# Fitting a minibinder to the loops of a blue copper protein

How does a small helical protein grip a surface made mostly of loops, where oily side chains sit beside charged and polar ones? Burying the oily groups pays, but every polar group stripped of water needs a new partner. That was the problem posed by our target, a blue (type 1) copper domain-containing protein from Pseudomonadota.

The target sequence: MRGTFRLNWERAVRDRGLLFLLAGALSMPAEAMAATYVVVIEQMRFEPPALTVTRGDRVVWVNKDLFPHTATADKKSFDSHDISPDASWSYVARDAGSYAYSCTLHPTMHAILNVR

The starting minibinder, 72 residues long: DDELEALEARIDSPHEKKIMAAGVEILKTKSSDPRAKKLIAEAEILINKDVVLHPEVFKAFLKLEEEILAEQ

Predicted complex (target, then binder):
Amino acid sequence: MRGTFRLNWERAVRDRGLLFLLAGALSMPAEAMAATYVVVIEQMRFEPPALTVTRGDRVVWVNKDLFPHTATADKKSFDSHDISPDASWSYVARDAGSYAYSCTLHPTMHAILNVR
Amino acid sequence: DDELEALEARIDSPHEKKIMAAGVEILKTKSSDPRAKKLIAEAEILINKDVVLHPEVFKAFLKLEEEILAEQ
Repeated sequence: MRGTFRLNWERAVRDRGLLFLLAGALSMPAEAMAATYVVVIEQMRFEPPALTVTRGDRVVWVNKDLFPHTATADKKSFDSHDISPDASWSYVARDAGSYAYSCTLHPTMHAILNVR
Repeated sequence: DDELEALEARIDSPHEKKIMAAGVEILKTKSSDPRAKKLIAEAEILINKDVVLHPEVFKAFLKLEEEILAEQ
């Protein structure tokens, strides 16, 4: 058992660094955690009418109107189809770009989703 | 298909808007009902602006109006 006790003590000091690494792992960087954004649909409008998110973030459209609405990208990169009153639709933004979208039931309703 | 849907959504619906306007006036007699107040506000956007009224939206209005009036 010669030298093993000394090595074990040196490993114990180095293993303190492992504890710091575990504590650091609990402090995850913001870019590793997806955010969730809400777009409220009310009074025939998207609020906010322009939203910027990062790839991997979730966007939730919540319909507060008594009428059905859609969140439909002009190039069809996303399409909620009908979002019933008091319902919501969730979308994960995977591809960077600028996505103009509208409600197909109310063509004057326009918004932009920017994905970085 | 998107171009056809956009064209259909631009169809002017003056008859349906008149029906909605009459329904709005009836709903105003139920102004204590929160759903009636909200429906009135949303419908007035659809009938008082140069907005194309989609057939599905008109059907939804008629259904909601009927439900609110039947509960009274």

Every structure and outcome here was computed, and none was confirmed by experiment. Each variant was made from the best design up to that point, the working design, and compared with it.

## 1. I45E

This change put an acid in place of Ile45, in the binder's third helix. The starting design had no reliable placement on the target, so its contacts were unknown. Put simply, I45E made the binder stick less tightly in the prediction. The variant had no reliable placement either, leaving the loss unexplained, and Ile45 stayed.

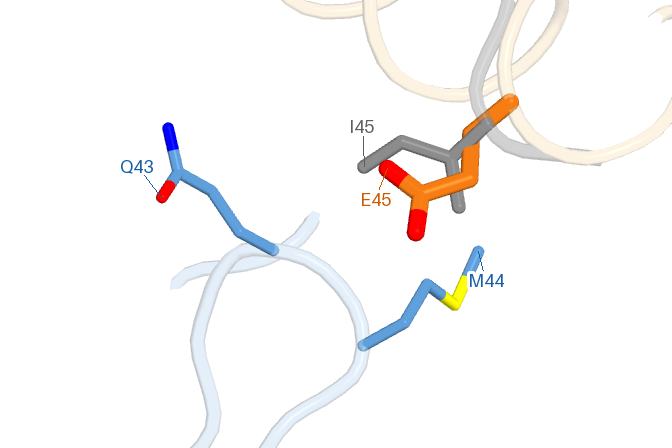
I45E near target Gln43 and Met44, with the old side chain gray, the new one orange and target residues blue. Here and below, any dashes link polar atoms that lie close in one sampled model; the discussion ignores those that don't recur across predictions.

## 2. H54F

Binder His54, a loop residue with no assignable contacts, became phenylalanine. Judged against the working design, this variant's predicted hold was looser. The binding geometry remained too uncertain to suggest why, and the change was dropped.

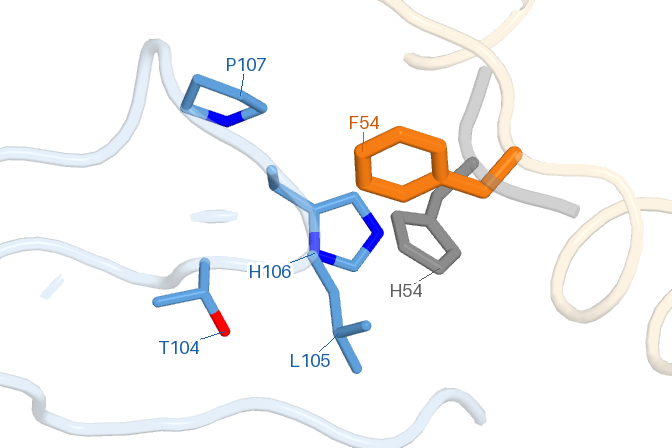
H54F with target Thr104, Leu105, His106 and Pro107.

## 3. E56K

Here the charge was reversed at Glu56 in the binder's fourth helix, whose partners were likewise unknown. The predicted interface for E56K was far better than the working design's. The binder now took a definite position, with Lys56 forming a salt bridge to target Asp82 and resting against target Leu105. Lysine probably suited both neighbours, offering a positive tip to the acid and a hydrocarbon stem to the leucine. E56K was carried forward.

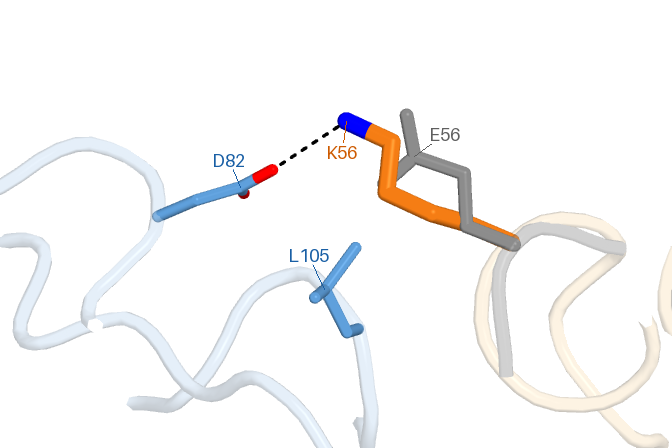
E56K with target Asp82 and Leu105.

## 4. K56H

That same lysine, which touched target Asp82 and Leu105, became histidine. Carrying K56H, the binder was greatly impaired in predicted binding. Histidine still met Leu105, but the salt bridge gave way to a hydrogen bond. Elsewhere, binder Lys38 lost target Asp65, and binder Ala60 lost target Phe67. A shorter, mostly neutral side chain apparently made a poorer anchor, and Lys56 stayed.

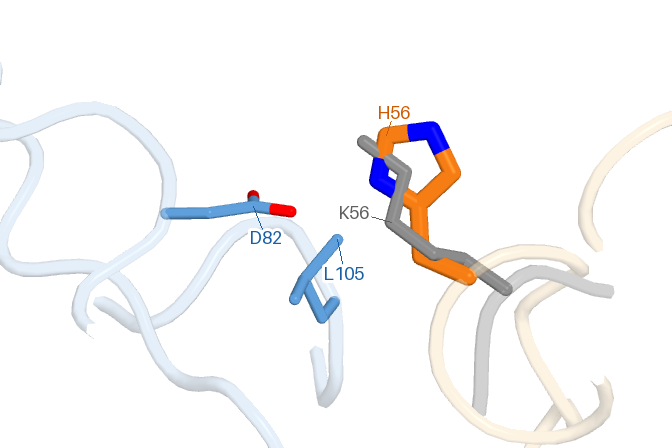
K56H beside target Asp82 and Leu105.

## 5. L64N

Binder Leu64, in helix 4, lay against target Leu66 and was changed to asparagine. By the prediction, L64N probably left the binder holding more tightly. Asn64 made a hydrogen bond to the backbone of Leu66, a likely source of the gain. Notice that even an oily loop residue can offer a polar backbone. L64N joined the working design.

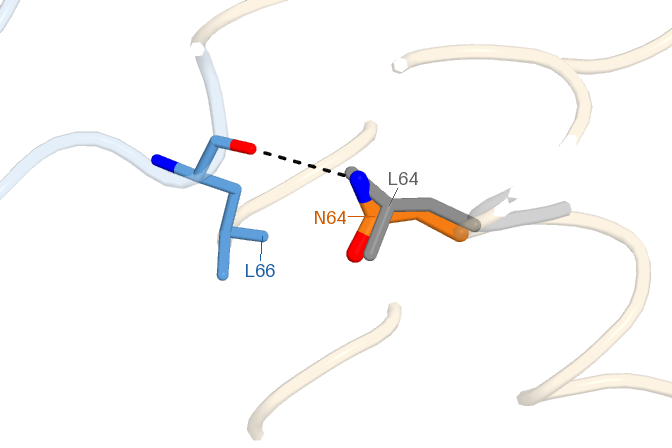
L64N with target Leu66.

## 6. A43R

Binder Ala43, in helix 3, only grazed target Phe67. Arginine was tried, and modelled binding dropped sharply. The complex no longer had a dependable arrangement. Perhaps a long, charged side chain could not be accommodated so near the aromatic ring, though no contacts were available to show it. Alanine was retained.

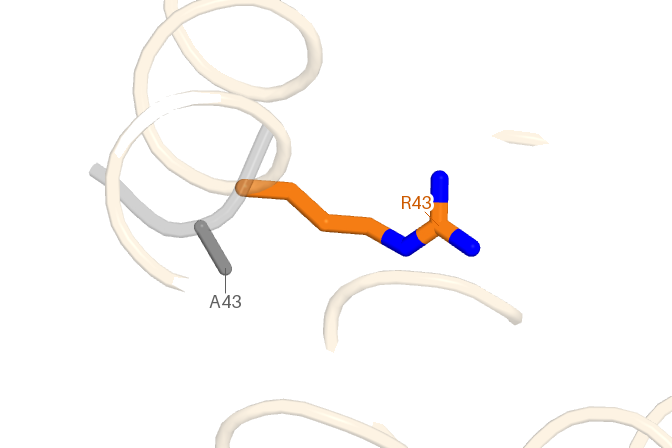
A43R, with no target residue close enough to be drawn.

## 7. K56N

Binder Lys56, paired with target Asp82 and leaning on Leu105, now became asparagine. In short, K56N was predicted to make the binder stick far less tightly. Asn56 kept no consistent contact with the target. Together with the histidine variant, this suggested that the position needed reach, positive charge or both. Lysine remained.

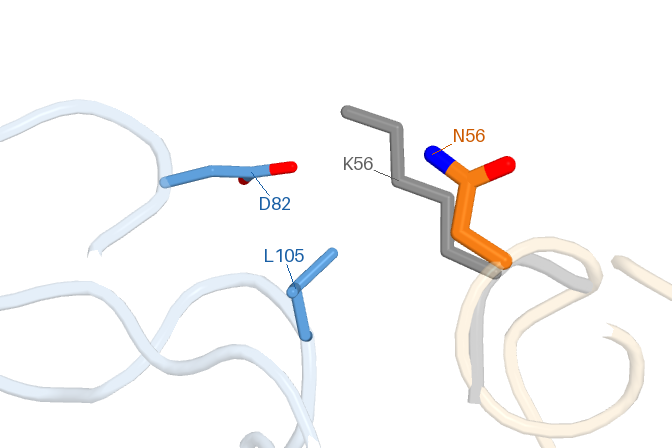
K56N near target Asp82 and Leu105.

## 8. V57L

Binder Val57, in helix 4, touched target Phe67 and His106; leucine added one carbon. Compared with the working design, the V57L variant's computed hold was firmer. Leu57 kept both partners and also reached target Pro68 and Leu105, so it probably filled the largely nonpolar space between the loops more completely. V57L was kept.

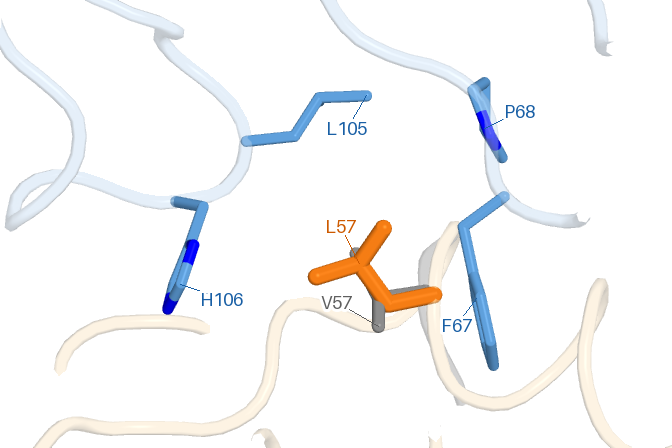
V57L among target Phe67, Pro68, Leu105 and His106.

## 9. K49D

Lys49, in a binder loop, brushed target His106 and Thr108 and was replaced by aspartate. The modelled interface for K49D came out far better than the working design's. Asp49 formed hydrogen bonds to both residues and nestled against the histidine. Its short carboxylate seemed well placed to accept bonds from the ring and the hydroxyl, which lysine's charged amine could not do. K49D was carried forward.

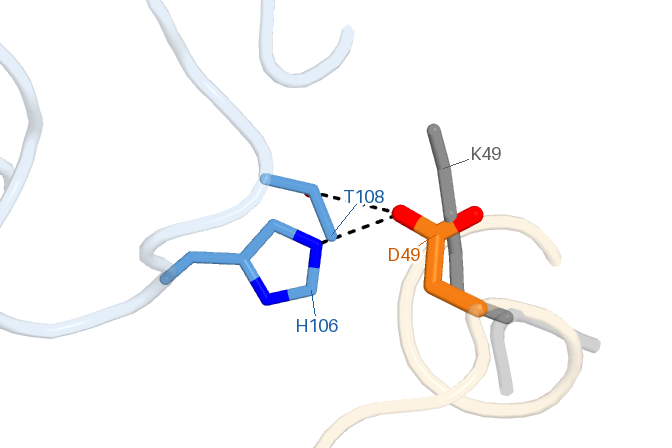
K49D with target His106 and Thr108.

## 10. E42R

The binder's Glu42, in helix 3, touched target Met44, Asp65, Leu66 and Phe67 and hydrogen-bonded to the Leu66 backbone, with its charge close to the like charge of Asp65. Carrying arginine instead, the binder was severely impaired in predicted binding.

Arg42 did form a salt bridge to Asp65, and it touched target Gln43 and Phe67. But the backbone bond and the Met44 and Leu66 contacts disappeared, as did the contact between binder Lys38 and Asp65. Those losses presumably outweighed the better charge pairing. Glutamate stayed.

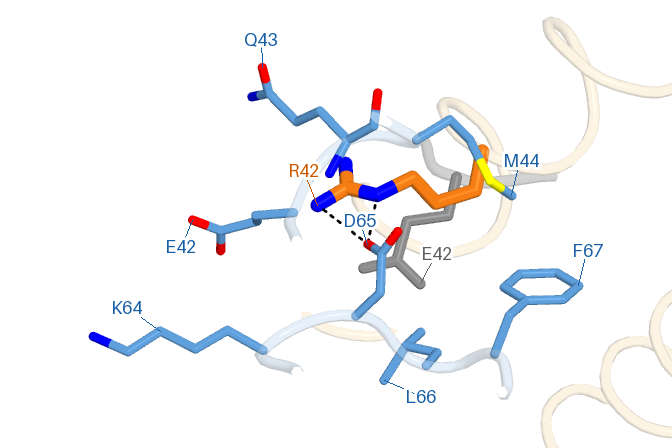
Binder change E42R with target residues including Gln43, Met44, Asp65, Leu66 and Phe67.

## 11. D49Q

Binder Asp49, hydrogen-bonded to target His106 and Thr108, became glutamine. As modelled, D49Q probably left the binder holding less tightly. Gln49 preserved the interactions with His106 but lost the bond to Thr108. The longer, neutral amide seemed less able to serve both partners, and aspartate was retained.

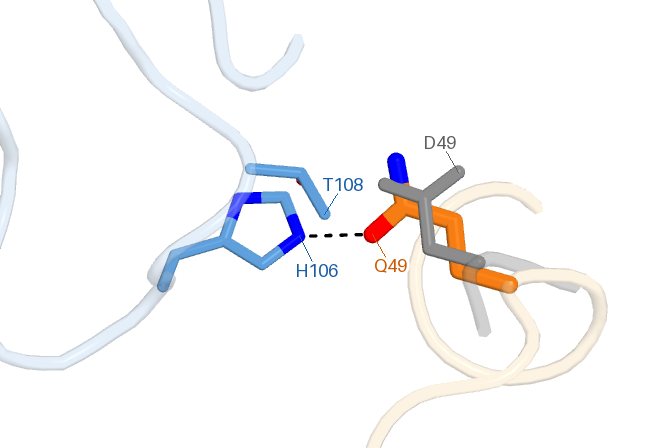
D49Q beside target His106 and Thr108.

## 12. R35E

Binder Arg35, in helix 3, made only glancing contact with target Leu66. Glutamate was tried, and computed binding fell steeply. The binder could no longer be placed with confidence. So light a contact did not explain so large a loss, though the reversal may have upset charge interactions within the binder or with the target. Arg35 stayed.

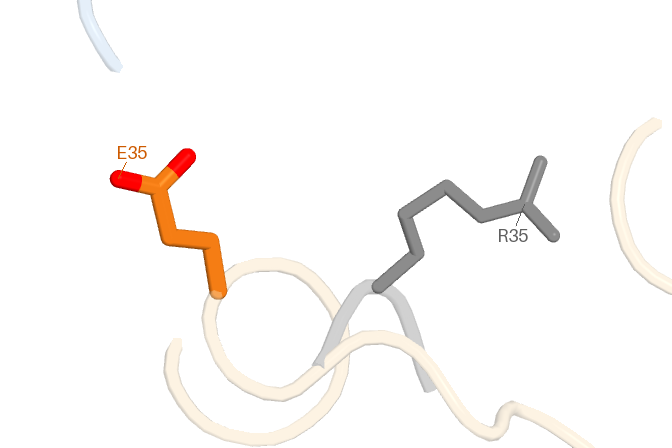
R35E laid onto the working design's pose, with no target residue close enough to be drawn.

## 13. F61V

Binder Phe61, in helix 4, rested on target Phe67 and was changed to valine. Put simply, F61V made the binder stick much less tightly in the model. No trustworthy arrangement remained. Valine was probably too small to replace the ring, either against Phe67 or within the binder's own fold, and the change was discarded.

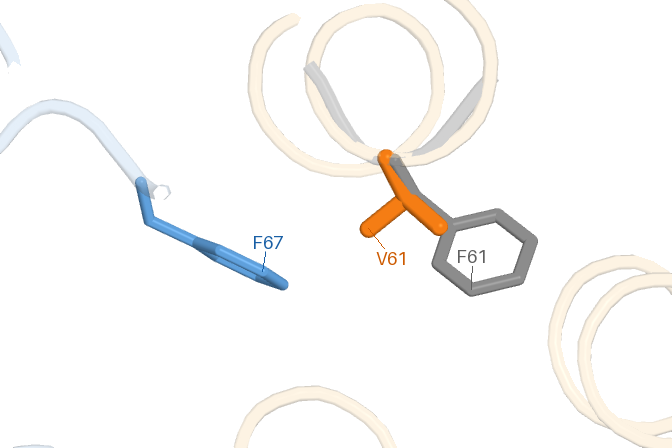
F61V with target Phe67.

## 14. E42F

Phenylalanine replaced binder Glu42, which lay against target Met44 and the loop from Asp65 to Phe67. Judged against the working design, this variant's predicted hold was far looser. The ring touched target Gln43, Asp65, Leu66 and Phe67, but missed Met44 and could not make the backbone bond. Binder Lys38, Ile45 and Asp49 also lost their snug contacts with target Asp65, Gln43 and His106, respectively, suggesting that the bulk disturbed the wider fit. Glutamate remained.

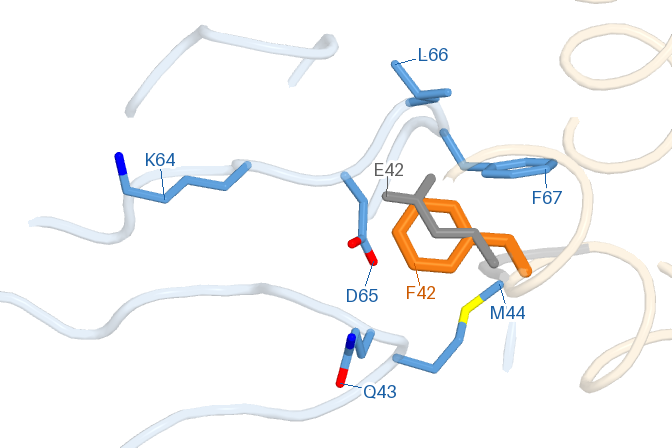
E42F with target Gln43, Met44 and Lys64 through Phe67.

## 15. E42D

Binder Glu42, with its bond to the target's Leu66 backbone, was shortened by one carbon to aspartate. The computed interface for E42D was worse than the working design's. Asp42 still touched target Met44 and Phe67 and still sat near the negative Asp65, but the backbone bond was gone. Binder Asn64 gained a contact with Leu66, evidently too little to compensate. Length appeared to matter even with the charge preserved, and glutamate stayed.

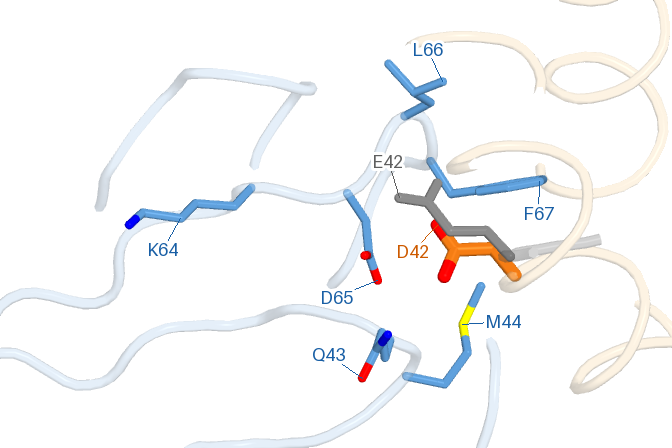
E42D near target Gln43, Met44 and Lys64 through Phe67.

## 16. L46V

Binder Leu46, in helix 3, sat among target Met44, Phe67 and His106. Carrying valine there, the binder was heavily impaired in predicted binding. Its position on the target became uncertain. Valine probably could not span those partners, and its branching near the backbone also suits helices less well. Leucine was retained.

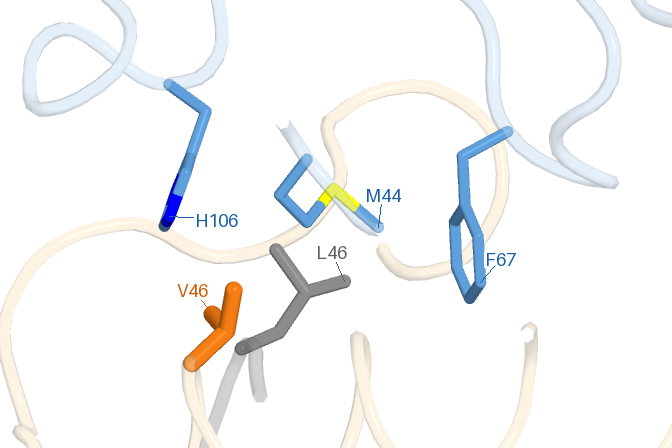
L46V laid onto the working design's pose, with target Met44, Phe67 and His106.

## The final design and what this target wanted

The best design combined E56K+L64N+V57L+K49D. It was predicted to bind far better than the start, with a confidently modelled interface.

Its sequence: DDELEALEARIDSPHEKKIMAAGVEILKTKSSDPRAKKLIAEAEILINDDVVLHPKLFKAFLKNEEEILAEQ

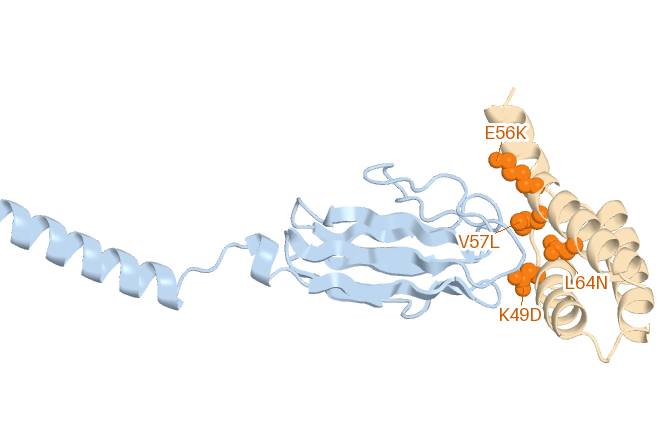
The whole final complex, with the target pale blue, the binder pale orange and side chains that differ from the start as orange spheres.

So what should we take away? The predictions favored a nonpolar centre around target Phe67, supplied by binder Leu39, Leu46, Leu57, Ala60 and Phe61. Size mattered: valine did worse than the larger residue at positions 46, 57 and 61. At the edges, binder Lys38 lay along target Lys64 to Leu66, while Ile45, Val51 and His54 met target Met44, Thr108 and Leu105, respectively.

Around that centre, they favored polar side chains of suitable reach: lysine at 56 for target Asp82, aspartate at 49 for target His106 and Thr108, and glutamate at 42 and asparagine at 64 for the target's Leu66 backbone.

They disfavored acids at binder positions 35 and 45, arginine at 43, phenylalanine at 54 and shorter, neutral residues at 56. They also disfavored every replacement tried for binder Glu42: despite the like charge nearby, its backbone hydrogen bond and close fit appeared to be worth more than a new salt bridge.